Minibinder variants against a GIY-YIG domain-containing protein

The binder covered a surface of this GIY-YIG domain-containing protein where a helix lies beside several strands, presenting leucines, tyrosines and a proline among polar and charged residues. The binder, 90 residues long, met it with its first and second helices.

Target sequence: MFYLYILQSESTGRFYVGHTEDLENRLLEHNRGESKSTRNRGPWRPVYSETFQNRADAQRREYEIKSKKSSESIKRIIRHQHKS

Starting binder sequence: SFLNPQGAFLALLRMMLLIKRAVEAVREAERRGIPVDPEDLRKIEEIYNFLKRATKLLKEGRPAITEEQHEEAAAILRAIIKKYKEKLAQ

Structure prediction before any mutation:
Amino acid sequence: MFYLYILQSESTGRFYVGHTEDLENRLLEHNRGESKSTRNRGPWRPVYSETFQNRADAQRREYEIKSKKSSESIKRIIRHQHKS
Amino acid sequence: SFLNPQGAFLALLRMMLLIKRAVEAVREAERRGIPVDPEDLRKIEEIYNFLKRATKLLKEGRPAITEEQHEEAAAILRAIIKKYKEKLAQ
Repeated sequence: MFYLYILQSESTGRFYVGHTEDLENRLLEHNRGESKSTRNRGPWRPVYSETFQNRADAQRREYEIKSKKSSESIKRIIRHQHKS
Repeated sequence: SFLNPQGAFLALLRMMLLIKRAVEAVREAERRGIPVDPEDLRKIEEIYNFLKRATKLLKEGRPAITEEQHEEAAAILRAIIKKYKEKLAQ
């Protein structure tokens, strides 16, 4: 099972979009340090996720969301999740 | 009741990030010579061990975490974060 997830910076309000198969690996990465995209912009909180049967679909969804140029488009995605 | 896989993933990810914040706050307090309550460290360790077990269950497609377990752990971690952030602000 693969996951698309969105984090929001509590300090800047910016969004981070990523995907993973394995929270255990993500936990280890977080303990060693952040990616360039998340470093020095914490704290981050998870605000959205989607599940996928394969990595390609999660990755495609990640690219689709990342292609959006406005935080308002991302907020719209998050709001729709709250209704289901 | 157990969260579905999407909800469980979000809950466990939230717990992971809260643990990181709690550890950072405690370590900064230690660096400044602010006393750290050993019970707070024990609670963080317990929640971290629970997170590891729940993450393995989720990977196996098994029920991983209930809504109540997530809410209780998050409340404990937020209280610890608040406590040390307030001490650091003095």

All structures and changes in binding were computed, and none was confirmed by measurement. Each variant was built from and compared with the working design, the best one up to that point.

1. L10->Q replaced a first-helix leucine that rested on target P46 and Y48. The variant was predicted to be a far weaker binder than the starting design. No reliable complex emerged, plausibly because a polar amide is costly to bury against those nonpolar rings.

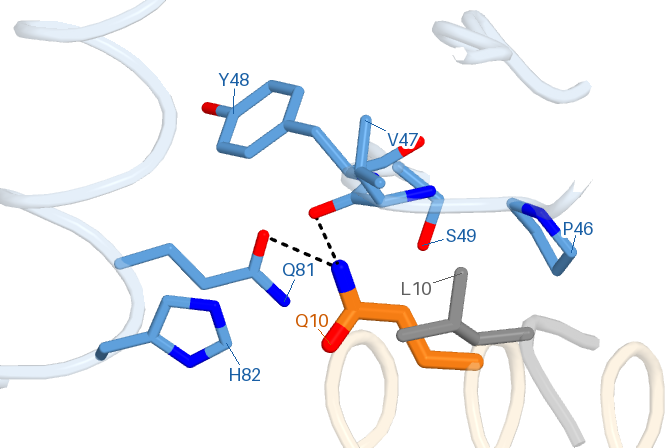
L10->Q near target P46 and Y48, with the old side chain gray, the new one orange and target residues blue. Throughout, dashed lines are the polar contacts of just the one model drawn; the description keeps to bonds found in a majority of the models.

2. Q6->M/M16->Y changed two first-helix residues: Q6 hydrogen-bonded with target S49, and M16 touched target L27. Together they compromised the predicted affinity. The binder could not be placed with confidence, and neither substitution could be blamed alone.

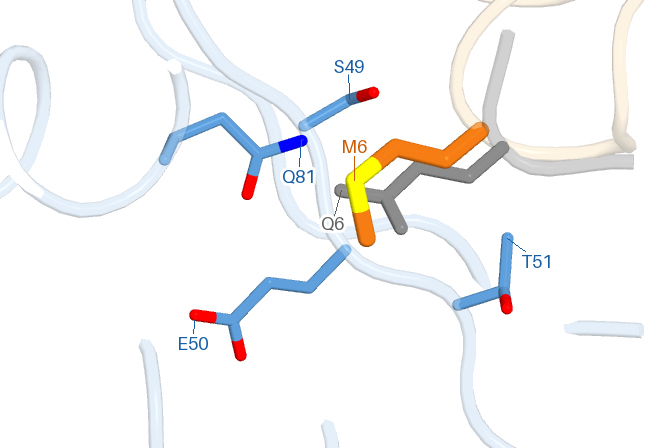
Q6->M near target S49, E50 and T51.

3. Q6->A shortened the glutamine that bonded to target S49 through both side chain and backbone. Predicted affinity improved, and the substitution was carried forward. A6 kept the backbone bond and touched target E50, while binder L10 gained target V47 and binder M16 gained target L23. A small, helix-favoring residue may have seated the helix better against the strand, although binder R14 now lay near the like-charged target R45.

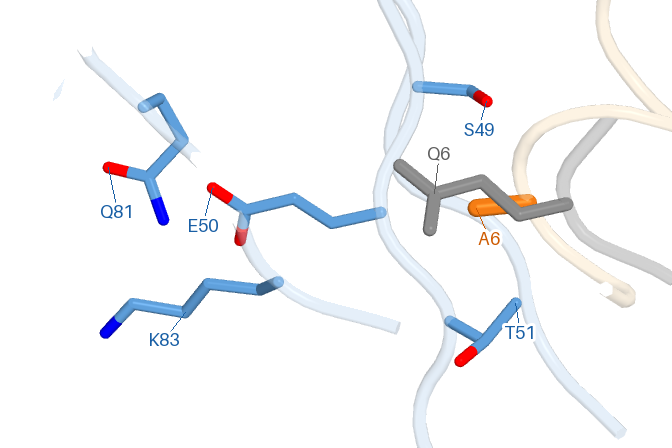
Q6->A beside target S49, E50 and T51.

4. M16->P replaced a methionine lying against L23 and L27 of the target helix. In the prediction, this binder underperformed the working design. Its placement was uncertain; proline lacks a backbone amide hydrogen and probably disturbed the first helix.

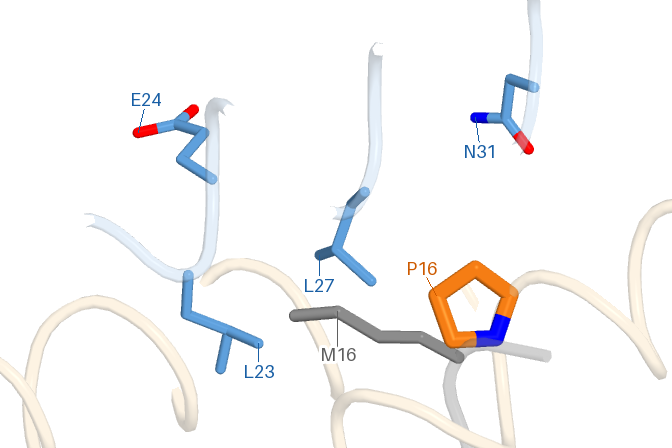
M16->P near target L23, E24 and L27.

5. V23->R put a charge at a first-helix position that had no lasting contact with the target. The substitution enhanced predicted affinity and joined A6 in the working design. The arginine made no lasting contact either, so the contacts did not explain the gain.

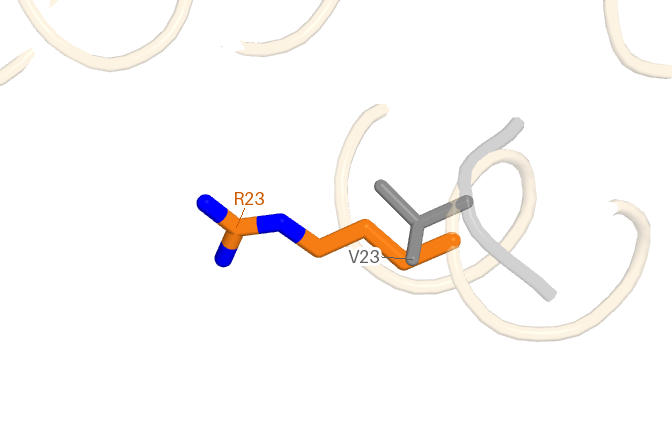
V23->R, with no target residue close enough to be drawn.

6. L10->I exchanged the leucine on target P46, V47 and Y48 for its isomer. The change hurt predicted binding. I10 kept target P46 and Y48 but traded V47 for S49. Since both residues are nonpolar, the likely cause was shape: isoleucine branches closer to the backbone.

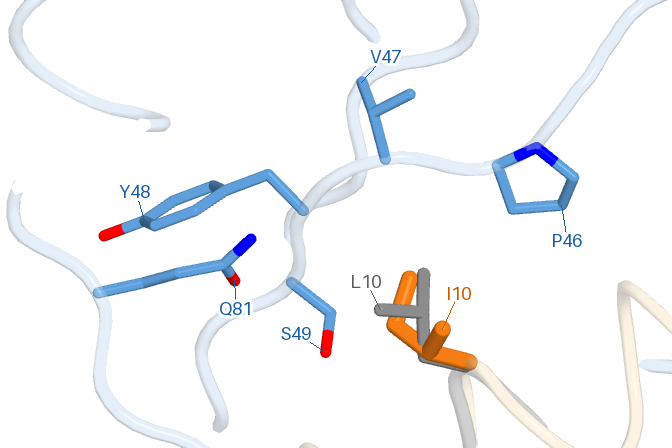
L10->I beside target P46, V47, Y48 and S49.

7. R21->I replaced a first-helix arginine that formed a salt bridge with target E10 and leaned on target P43. This variant was modelled as a weaker binder than the working design. I21 only grazed P43 and could not pair with the glutamate, suggesting that arginine's charge and reach were useful here.

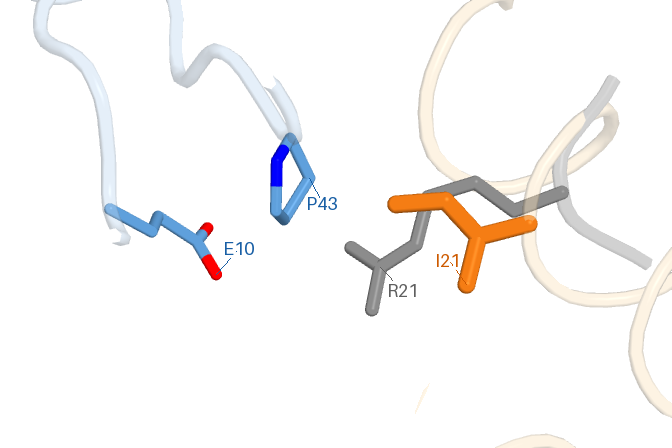
R21->I near target E10 and P43.

8. F9->L/R21->G removed a first-helix ring nestled among target Y3, Y5, T20, L23 and S49, along with the arginine paired with target E10. Predicted affinity was severely compromised, and no dependable pose was found. Lost aromatic packing, the missing salt bridge and glycine's flexibility could each have contributed.

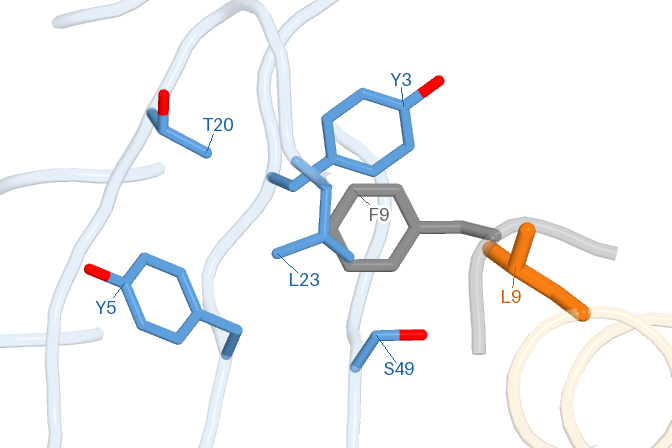
F9->L among target Y3, Y5, T20, L23 and S49.

9. R14->Q changed a first-helix arginine that lay against target P46 and hydrogen-bonded to its backbone. Predicted affinity stayed about level with the working design, which kept R14. Q14 still touched the proline but made no hydrogen bond, so neither that bond nor the charge appeared essential in this design.

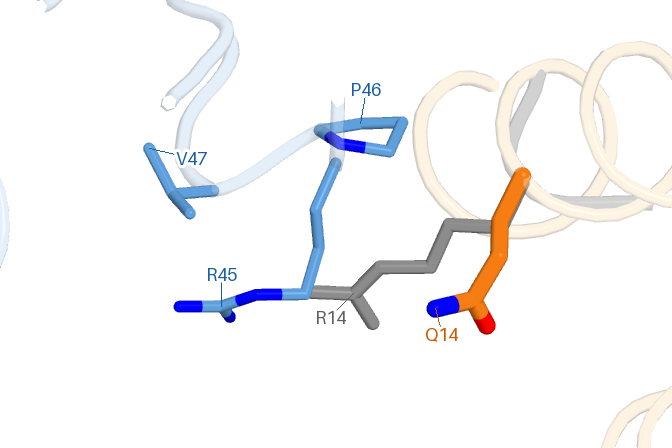
R14->Q beside target R45, P46 and V47.

10. R14->L/L17->T altered the arginine bonded to target P46 and, a helical turn away, a leucine touching target L27 and P46. The binder bearing both was predicted to underperform the working design. L14 touched P46 without the bond, and T17 exchanged the leucine's packing for a hydrogen bond to target H30. Binder L12 and L13 lost target L23, though binder L58 gained it. Poorer nonpolar packing may have outweighed the new bond, but the two effects could not be separated.

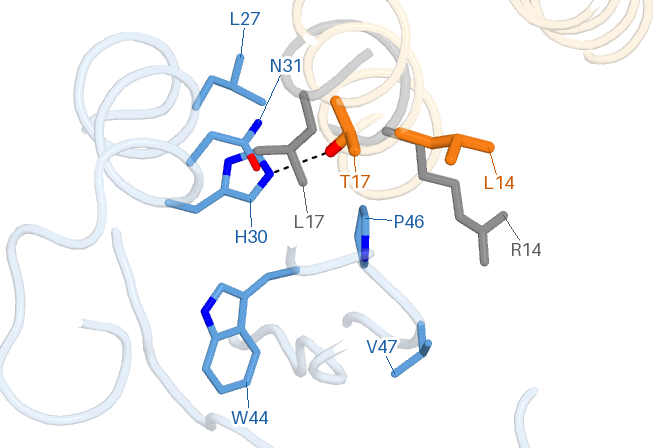
R14->L/L17->T near target L27, H30, W44 and P46.

11. L13->V shortened a first-helix leucine that spanned target Y5, L23 and P46. The substitution reduced predicted affinity. V13 reached only P46, and binder M16 and L17 also lost contacts. Valine was probably too short to bridge the target's strands and helix.

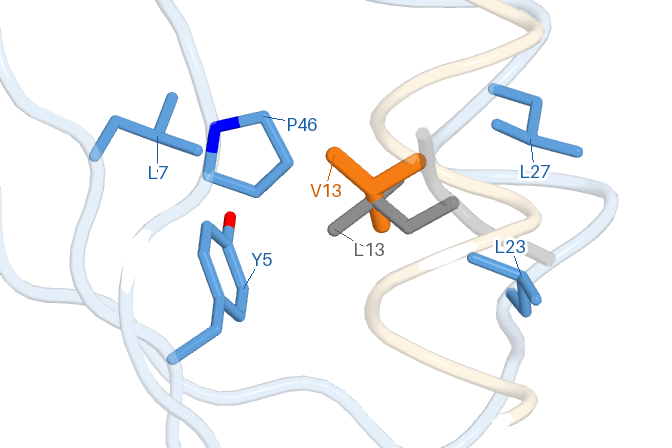
L13->V among target Y5, L23 and P46.

12. L10->P put proline in place of the leucine on target P46, V47 and Y48. The change badly hurt predicted binding and left no trustworthy model of the complex. Proline likely both strained the helix and left that stretch of target strand poorly covered.

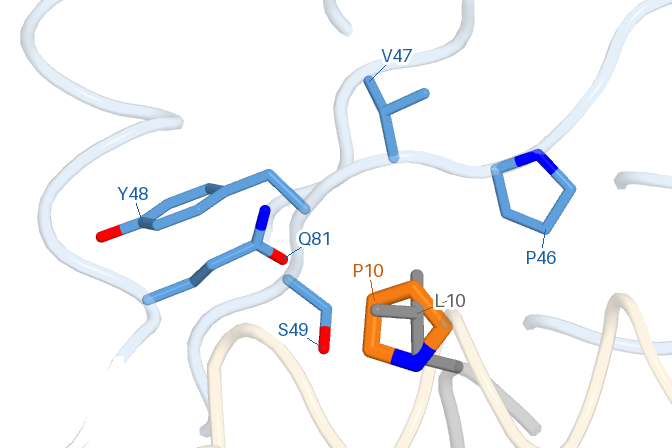
L10->P near target P46, V47 and Y48.

13. L10->M offered the same target residues, P46, V47 and Y48, an unbranched nonpolar side chain. The variant was predicted to be neither clearly stronger nor weaker, and L10 stayed. M10 kept those contacts and added target S49, while binder A6 and R14 lost their hydrogen bonds to the strand. Flexible methionine seemed able to fill the site, with gains and losses roughly cancelling.

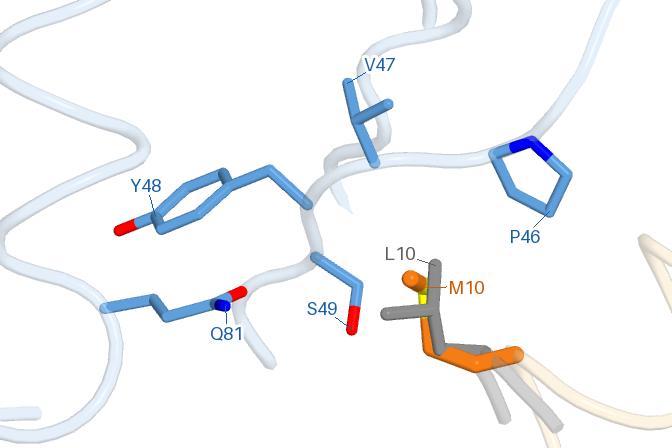
L10->M beside target P46, V47, Y48 and S49.

14. P5->R/L17->F enlarged two first-helix residues: a proline that just brushed target Y3 and T51, and the leucine on target L27 and P46. Predicted affinity was essentially conserved, and the pair was not adopted. R5 touched target M1 and Y3, and F17 met target L7, H30, W44 and P46. Losses elsewhere may have offset this, as binder L13 and M16 left target L23 and binder L58 left target Y3.

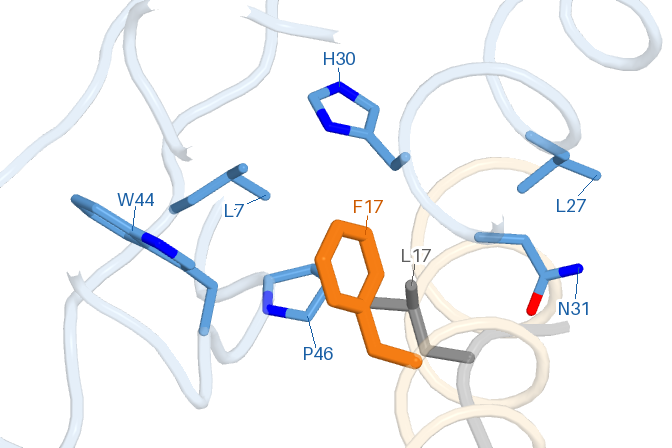
L17->F among target L7, H30, W44 and P46.

15. L13->W/M16->S enlarged the leucine on target Y5, L23 and P46 and shrank the methionine on target L23, E24 and L27. Predicted affinity improved greatly, and both substitutions entered the working design. W13 contacted target Y5, L7, R26, L27 and P46, while S16 scarcely reached L27. The binder shifted, bringing its F9 onto target R26 and L27 and breaking the backbone bond between its A6 and target S49. The broad indole plausibly filled the space between strands and helix, with serine making room, but neither substitution was tried alone.

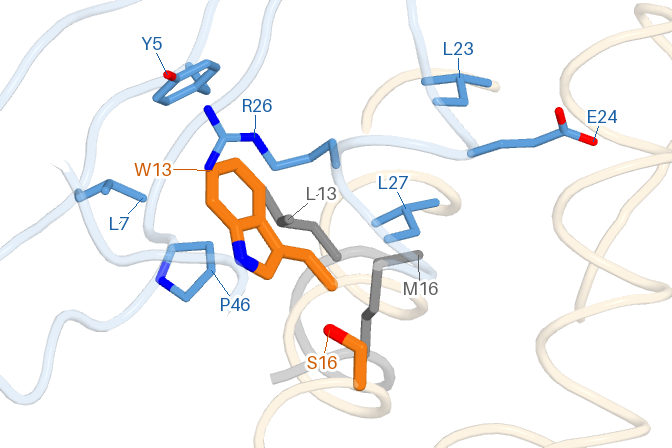
L13->W/M16->S among target Y5, L7, L23, R26, L27 and P46.

16. L51->D placed an acid in the second helix, where leucine had touched target L28. This binder was predicted to fall far short of the working design. D51 made no stable contact, and binder F9 and L12 both lost target L27, with F9 returning to target S49. A short, charged side chain is a poor partner for leucine, and the lost packing may have been supporting the shifted pose.

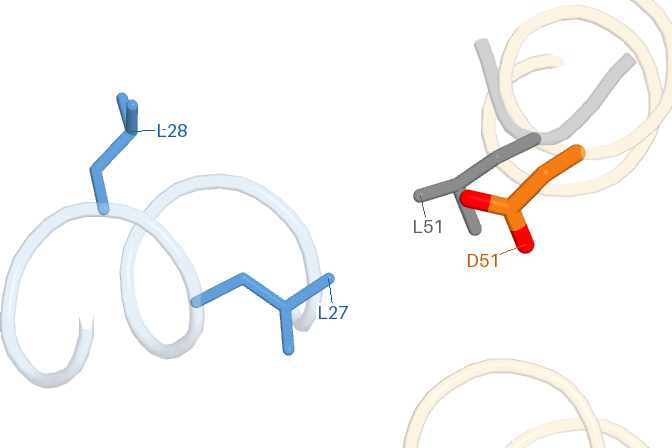
L51->D near target L27 and L28.

17. N4->Q/L10->S changed a loop residue without persistent target contact and the leucine now covering target P46 through S49. The pair sharply reduced predicted affinity, and the pose could not be established. Small, polar serine was the likelier cause, given the result of L10->Q, although it was not isolated.

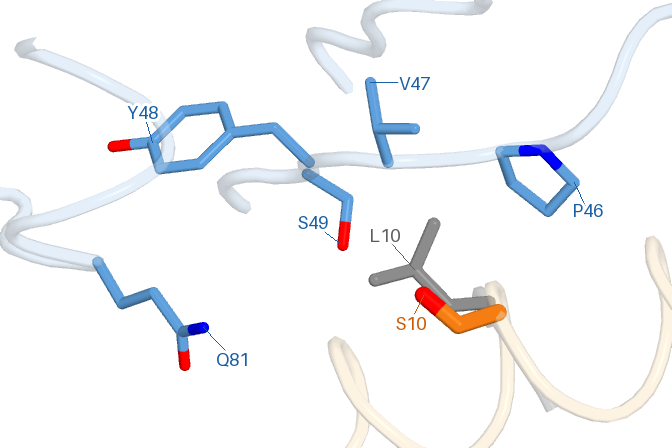
L10->S near target P46, V47, Y48 and S49.

18. F9->P/R14->L replaced the ring contacting target Y3, Y5, T20, L23, R26 and L27, and the arginine bonded to target P46. The change hurt predicted binding severely, with no convincing complex. Losing the ring and putting proline in the helix could account for this, but the loss of arginine may also have mattered.

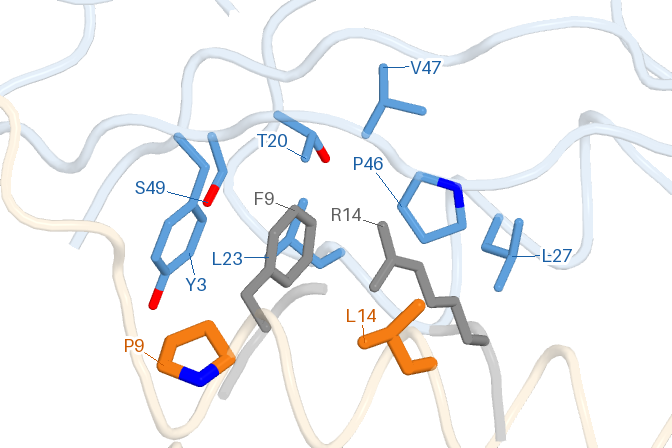
F9->P/R14->L near target Y3, T20, L23, L27 and P46.

19. R14->M put a long, uncharged side chain where arginine touched target P46 and bonded to its backbone. The variant was predicted to be by far the weaker binder. M14 lay against target R45 and P46 without the bond, and binder F9 and L12 lost target L27. Glutamine had given up the same bond at no clear cost, so the position may prefer a polar tip, or the bond may have mattered more after the pose shifted.

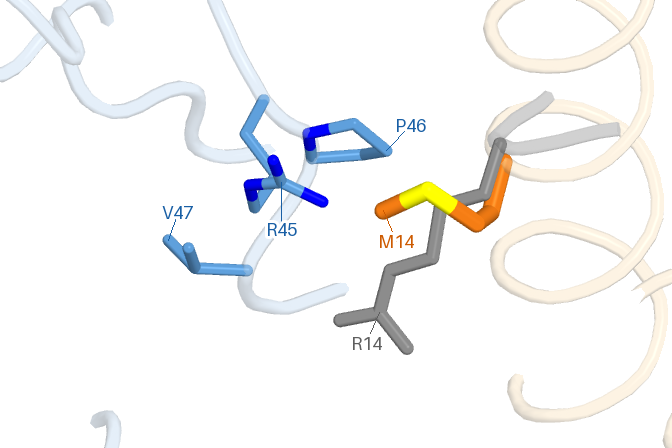
R14->M beside target R45, P46 and V47.

The best design overall was variant 15, carrying Q6->A/L13->W/M16->S/V23->R. It was predicted to bind far better than the starting design, and its interface was modelled with confidence.

Final binder sequence: SFLNPAGAFLALWRMSLLIKRAREAVREAERRGIPVDPEDLRKIEEIYNFLKRATKLLKEGRPAITEEQHEEAAAILRAIIKKYKEKLAQ

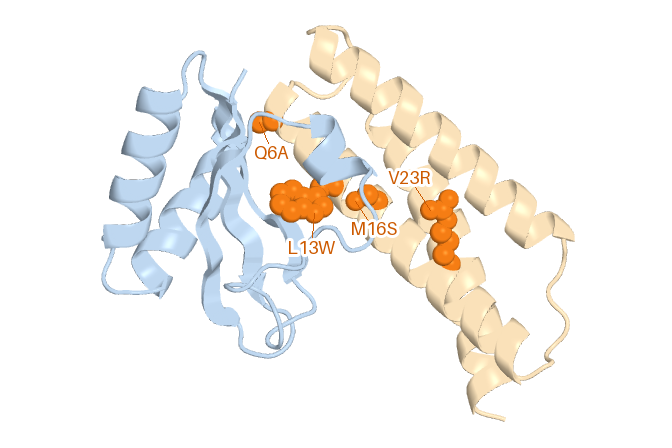
The final complex, with the target pale blue, the binder pale orange and side chains that differ from the start as orange spheres.

For this target, the predictions favored a nonpolar core at binder positions 9, 10 and 13. The aromatic F9 and W13 joined the target's strands to its helix, reaching target Y5 on one side and R26 and L27 on the other; W13 was favored in company with a small S16. Position 10, over target P46 through S49, suited leucine or methionine. In the second helix, nonpolar L51 against target L28 was strongly preferred to aspartate. Binder T55 and L58 also covered the target helix, and binder K59 paired with target E24, though these were not varied.

Around that core, the predictions favored alanine at binder position 6 and arginine at 14, 21 and 23, although the last two made no steady contact in the final complex. They weighed against proline within the first helix, polar residues or isoleucine at 10, a shorter side chain at 13, methionine at 14 and an acid at 51.